# Fitting a minibinder to the small subunit of exodeoxyribonuclease 7

How do you cover a greasy surface that has charges along its edges? The small subunit of exodeoxyribonuclease 7 from Legionella pneumophila presents helices on which leucine, isoleucine and phenylalanine lie close to glutamate and arginine. A binder has to bury the nonpolar groups without cutting the charged ones off from water or a partner.

Target sequence: MSKGIHFEQSITELEEIVRQLEKGELTLEESLKQFEKGISLARRCQNALNQAEQKIETLTGTDSNIELDSDEQTSD

Starting binder, 80 residues: SSRARTAALARRFLERLLRFVRRISPEEFRRARDVIHDIVIGNAELAGVYYARRLVEERGDSKDGVIEILEEVIREVDAQ

The two are predicted to dock like this:
């Protein structure tokens, strides 16, 4: 429930950012801030989707992401 | 699905970014160049176009170069 609400809120915020940019009433700096905010929100949405997909794969027994690499740890 | 919705929003951002870069003057572009580079690369990567970073490194110093990059990235997104 809460994960779905946060994702939908982020999508709504992204749509609002697009509407603000479309109005053309923003200054140069305001427009750049809205673009940066949009990227930050979109990255959060993508990360949430990737985490949800990994969780589904684990629950369905299609877990091919074995943590063998993490057991080795970086030696550098 | 949710992944498709996110990709569609990234494409809408690319279109608005293209219009934005076309609208600003060359002087405004130079003042905001580094921020515009980050926005171009970030939006392209969210839309699945990972080679955009190389294009920006090669051609991103000019306003016309960034316009060409955005047009190319949008075409790639539409071909997917």
């Amino acid at each position: 429930m809460s994960k779905g609400i946060h994702f939908e809120q982020s999508i709504t915020e992204l749509e609002e950012i697009v509407r603000q940019l479309e109005k053309g009433e923003l200054t140069l700096e305001e427009s750049l801030k809205q673009f940066e905010k949009g990227i930050s929100l979109a990255r959060r949405c993508q990360n949430a989707l990737n985490q949800a997909e990994q969780k589904i794969e684990t629950l369905t027994g299609t877990d091919s992401n074995i943590e063998l690499d993490s057991d080795e740890q970086t030696s550098d | 699905s949710s992944r498709a919705r996110t990709a569609a929003l990234a494409r809408r951002f690319l279109e608005r970014l293209l219009r934005f870069v076309r609208r600003i003057s060359p002087e405004e572009f130079r003042r905001a160049r580094d921020v515009i580079h980050d926005i171009v690369i970030g939006n392209a990567e969210l839309a699945g176009v990972y080679y955009a970073r190389r294009l920006v490194e090669e051609r991103g110093d000019s306003k016309d170069g960034v316009i060409e990059i955005l047009e190319e990235v949008i075409r790639e997104v539409d071909a997917q």

Every structure and binding outcome here comes from computation rather than experiment. Each variant is made from the best design so far, the working design, and compared with it.

## S2G+T6I+F20L

Problem: What happens when three side chains change size along the binder's first helix?

Solution: With S2G+T6I+F20L, predicted binding is much stronger, and this becomes the working design. Thr6 only grazes the target, whereas Ile6 nestles against its Phe7, Cys45 and Gln46. Gly2, like the serine before it, makes little contact. Leu20 keeps target Leu28 but gives up the phenylalanine's contacts with Ser31, Leu32 and Phe35. Better nonpolar packing at position 6 is a plausible cause, though no mutation is tested alone.

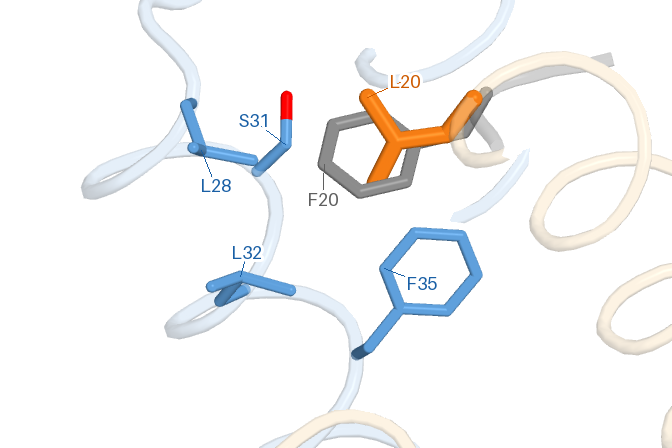
F20L beside target Leu28, Ser31, Leu32 and Phe35, with the old side chain in gray, the new one in orange and target residues in blue. The close-ups each come from a single predicted structure, whose polar contacts are dashed; the text follows the consensus of the predictions, so the two can differ.

## R5Y+R16H

Problem: How do polar rings compare with two arginines in the first helix?

Solution: R5Y+R16H is expected to reduce affinity, so the working design stays. Binder Arg5 and Arg16 form salt bridges with target Glu8 and Glu22, respectively. Tyr5 instead hydrogen-bonds to target Glu15, and His16 to Glu22, while binder Leu9 loses some packing. Hydrogen bonds may be a poor substitute for charge pairing along this acidic edge.

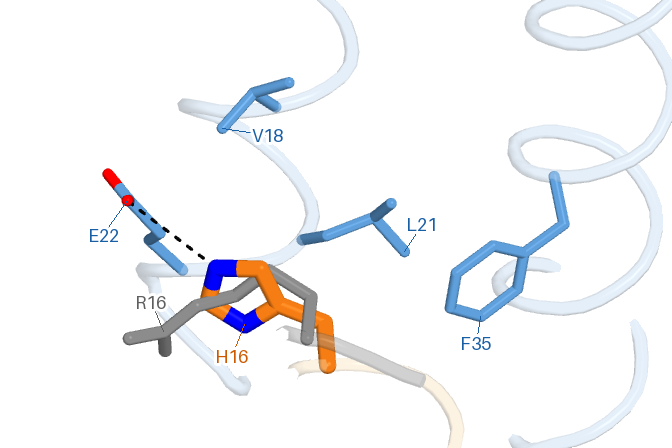
R16H with target Val18, Leu21, Glu22 and Phe35.

## V35R

Problem: What does a positive charge do in place of a valine in the binder's second helix?

Solution: V35R is predicted to be helpful and is carried forward. The valine rests against target Leu32 and Glu36. Arginine keeps the Leu32 contact and forms salt bridges with Glu29 and Glu36. It appears to suit this mixed patch, offering a hydrocarbon stem to the leucine and a charged tip to the acids.

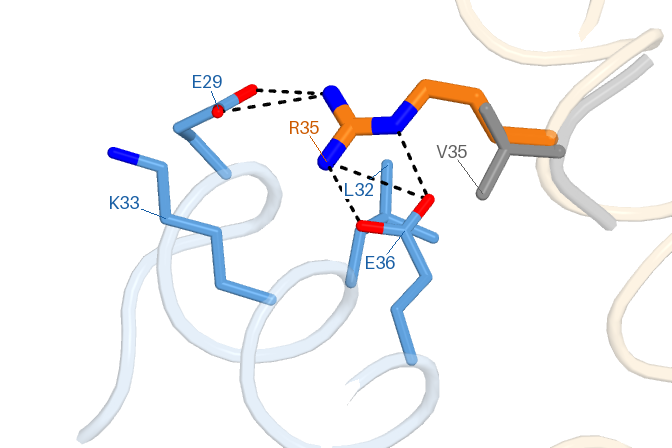
V35R with target Glu29, Leu32, Lys33 and Glu36.

## L17M+E28Y

Problem: What comes of a methionine in the first helix and a tyrosine in the second?

Solution: L17M+E28Y leaves predicted binding about the same and is not kept. Met17 touches target Phe35 just as leucine does. Tyr28 retains the glutamate's contact with target Leu28 and adds Leu32. However, binder Ile39 loses Leu32, and binder Arg35 sits near the like charge of target Lys33, so gains and losses may cancel.

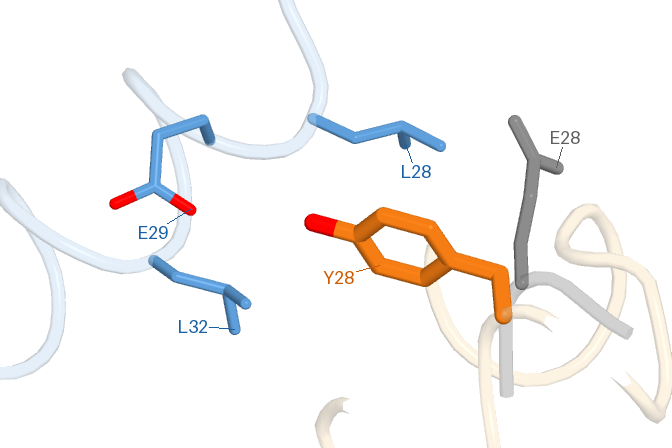
E28Y with target Leu28, Glu29 and Leu32.

## R35Q+I39V

Problem: How does the second helix fare with a neutral amide and a shorter branched side chain?

Solution: Predicted binding is weaker for R35Q+I39V, which is set aside. Gln35 still meets target Leu32, but a hydrogen bond to Glu36 replaces the salt bridges. Val39 holds on to target Phe35 and Ile39 while losing Leu32 and Glu36. Either the missing charge or the shorter reach could be responsible.

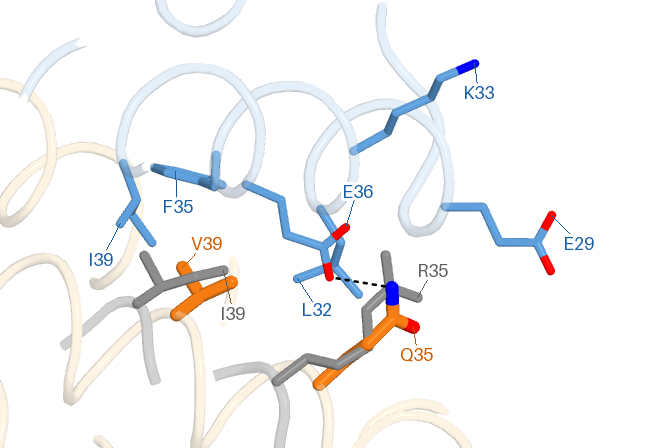
R35Q+I39V with target Glu29, Leu32, Lys33, Phe35, Glu36 and Ile39.

## R16M+L17Y

Problem: What if two neighbors in the first helix become methionine and tyrosine?

Solution: R16M+L17Y is predicted to be harmful, and the working design is unchanged. In the current model, binder Arg16 lies against target Leu21, Glu22 and Phe35 without a salt bridge, and Met16 does likewise. Tyr17 keeps the leucine's contact with target Phe35. These direct contacts don't explain the result, although binder Phe13 loses target Leu21 and Phe35, perhaps through crowding.

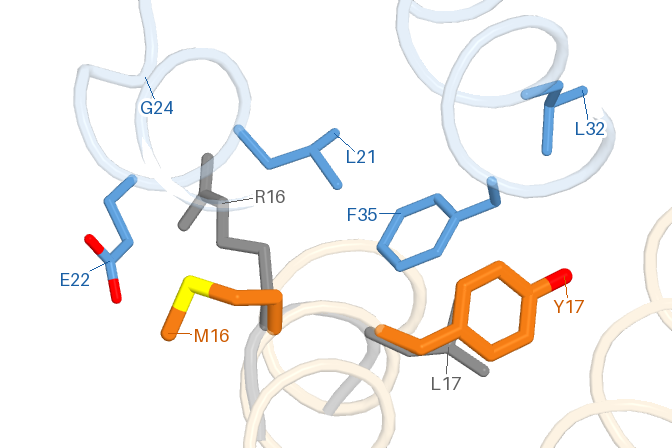
R16M+L17Y with target Leu21, Glu22, Gly24, Leu32 and Phe35.

## L9R+F13L+G42D

Problem: What is the effect of adding two charges while removing an aromatic ring?

Solution: L9R+F13L+G42D is expected to make little difference to affinity and is not adopted. Binder Leu9 contacts target Ile11, Leu14 and Glu15, whereas Arg9 lies along Leu14 and Val18 and forms a salt bridge with Glu15. Where Gly42 hardly reaches the target, Asp42 meets its Ile39 and pairs with its Arg43. Leu13 covers less of the target than Phe13. The new charge pairs may only repay the cost of shedding water and losing packing.

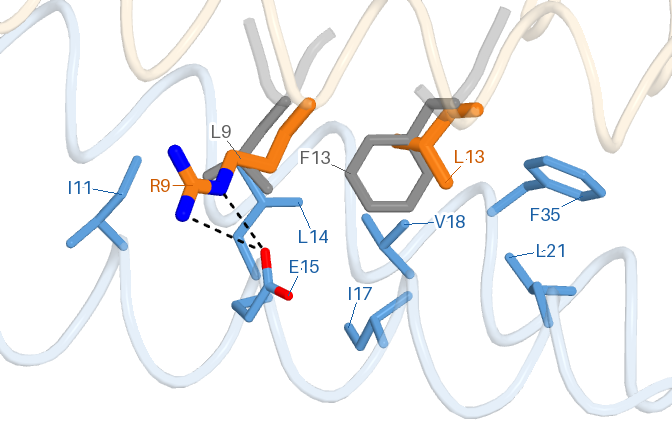
L9R+F13L with target Ile11, Leu14, Glu15, Ile17, Val18, Leu21 and Phe35.

## L9N+R35A

Problem: What follows when a leucine turns polar and an arginine becomes alanine?

Solution: L9N+R35A is expected to reduce affinity sharply, and neither mutation is kept. Asn9 touches target Leu14 and Val18, placing an amide against hydrocarbon that offers it no hydrogen bond. Ala35 scarcely reaches the target, and the salt bridges to its Glu29 and Glu36 vanish. Both changes plausibly contribute.

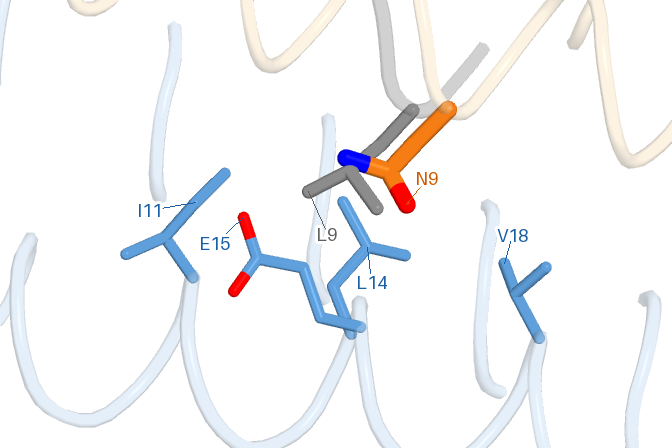
L9N with target Ile11, Leu14, Glu15 and Val18.

## R23W

Problem: Does a large aromatic at the end of the first helix change anything?

Solution: R23W is predicted to be harmless but brings no gain, so the working design stands. Binder Arg23 only brushes target Leu26, and tryptophan finds no lasting partner. The position seems too peripheral for this swap to matter.

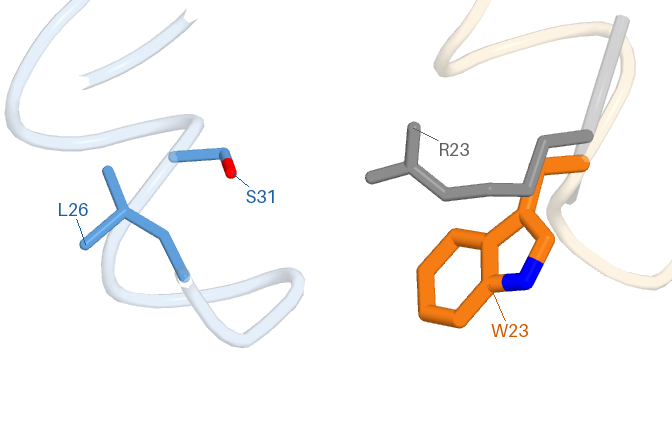
R23W with target Leu26 and Ser31.

## R16A+N43L

Problem: What happens when each of these helices trades a polar residue for a nonpolar one?

Solution: R16A+N43L is expected to enhance affinity, and both mutations join the working design. Ala16 preserves the arginine's contacts with target Leu21 and Phe35, dropping Glu22. Binder Asn43 merely skims target Ile39, but Leu43 settles against both Ile39 and Phe35. Fuller cover of this greasy patch is a likely explanation, though the two contributions cannot be separated.

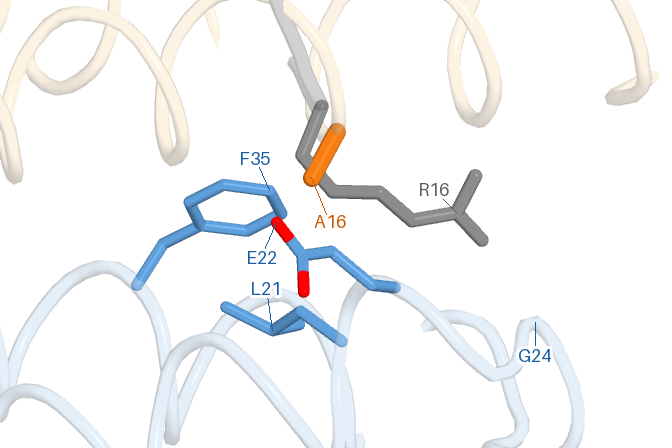
R16A with target Leu21, Glu22, Gly24 and Phe35.

## A16F+R35N

Problem: How does a ring at binder position 16 combine with a short amide at 35?

Solution: A16F+R35N gives weaker predicted binding and is left behind. Phe16 adds target Glu22 to the alanine's contacts. Asn35 hydrogen-bonds to target Glu36 but loses the salt bridges and the Leu32 contact. That loss fits the other replacements of Arg35, although the bulk of Phe16 may also count.

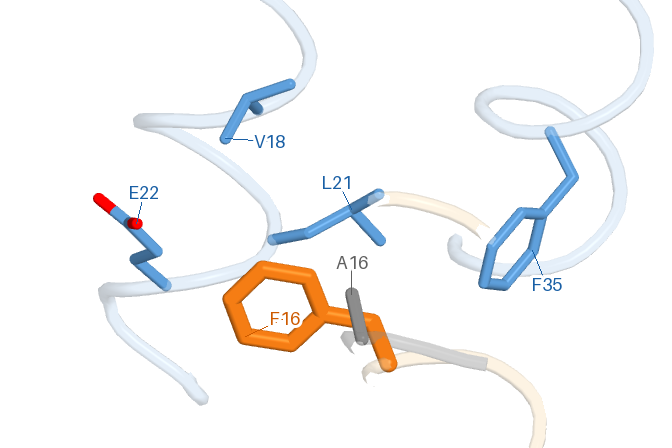
A16F with target Val18, Leu21, Glu22 and Phe35.

## F13L

Problem: What does leucine at binder position 13 do on its own?

Solution: Predicted binding is essentially unchanged by F13L, and the working design keeps phenylalanine. The ring touches target Leu14, Ile17, Val18, Leu21, Phe35 and Gly38, while leucine reaches only Val18 and Phe35. The shrinking footprint would suggest a penalty, so contacts alone do not explain this outcome.

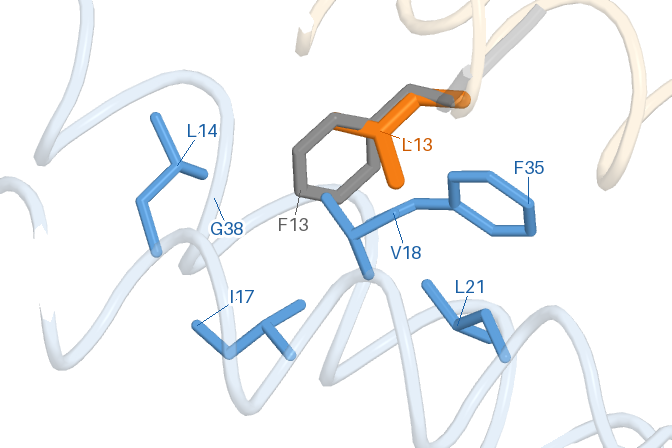
F13L with target Leu14, Ile17, Val18, Leu21, Phe35 and Gly38.

## F13A+L17A

Problem: What if two nonpolar residues a helical turn apart both become alanine?

Solution: F13A+L17A is predicted to be roughly neutral and is not carried forward. Ala13 makes only glancing contact with target Val18 and Phe35, while Ala17 still meets Phe35. Nearby residues may compensate: binder Ile6 gains target Ile11, binder Leu9 gains target Val18, and binder Arg12 forms a salt bridge with target Glu15.

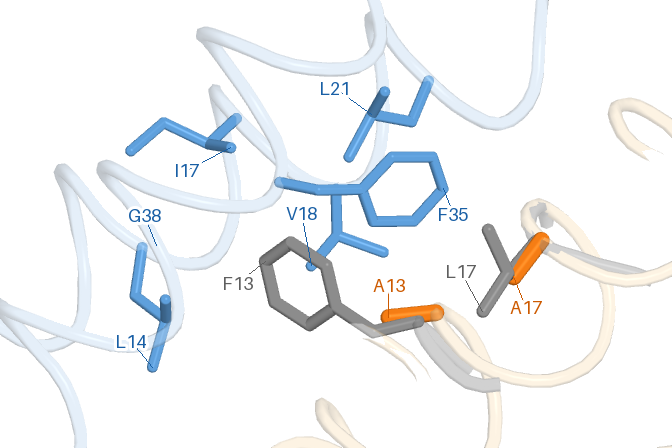
F13A+L17A with target Leu14, Ile17, Val18, Leu21, Phe35 and Gly38.

## F13L+A32N

Problem: How does Leu13 behave alongside a new asparagine in the binder's second helix?

Solution: With F13L+A32N, expected affinity stays about level, and the working design is retained. Leu13 again contacts just target Val18 and Phe35. Asn32 leans on target Leu32, which the alanine hardly reaches, but an amide probably gains little from a leucine.

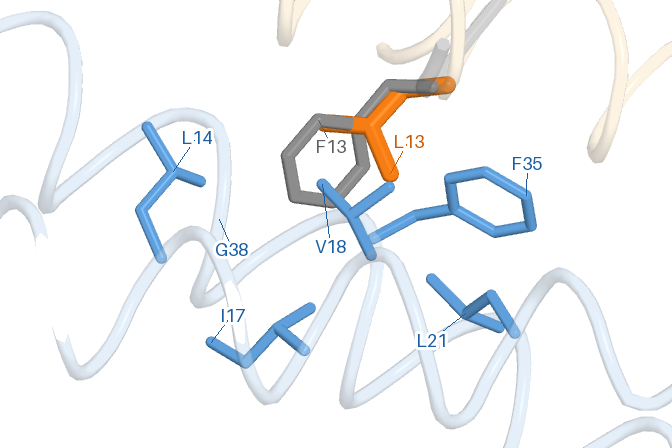
F13L, from F13L+A32N, with target Leu14, Ile17, Val18, Leu21, Phe35 and Gly38.

## S2G+T6I+R16A+F20L+V35R+N43L

The best design overall carries these six mutations. Its predicted binding is much stronger than that of the starting design, and its interface is modelled with confidence.

Final sequence: SGRARIAALARRFLEALLRLVRRISPEEFRRARDRIHDIVIGLAELAGVYYARRLVEERGDSKDGVIEILEEVIREVDAQ

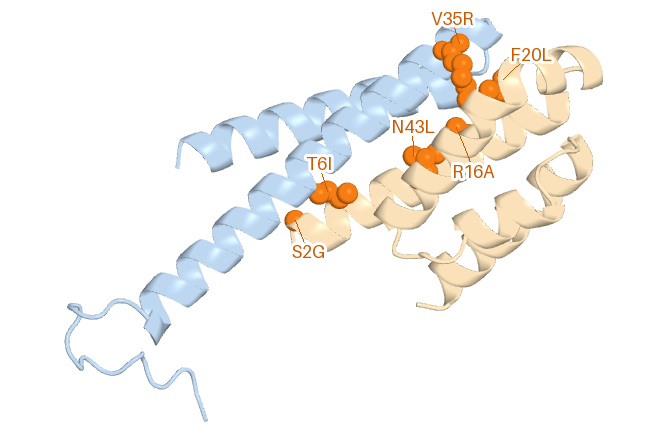
The whole final complex, with the target in pale blue, the binder in pale orange and side chains that differ from the start as orange spheres.

## What this target wants from a binder

The predictions favor nonpolar side chains across the target's greasy face. Binder Ile6 sits by target Phe7 and Cys45, binder Leu9 by target Ile11 and Leu14, and binder Leu20 by target Leu28. From the second helix, Ile39 and Leu43 cover target Phe35 and Ile39. Alanine is enough at binder position 16. These preferences are inferred from combined mutations.

Among the charges, the clearest preference is for arginine at binder position 35, spanning target Glu29 and Glu36. The final model also pairs binder Arg3, Arg5 and Arg12 with target Glu53, Glu8 and Glu22, respectively, though none is tested alone.

Binder position 13 tolerates smaller side chains despite the phenylalanine's broad footprint, position 17 accepts methionine or alanine, and position 23 accepts tryptophan. The main thing to avoid is losing Arg35, since every variant that replaces it has weaker predicted binding. Tyr5, Asn9, Tyr17, Val39, and histidine, methionine or phenylalanine at position 16 also warrant caution in the binder, although each appears only alongside another mutation.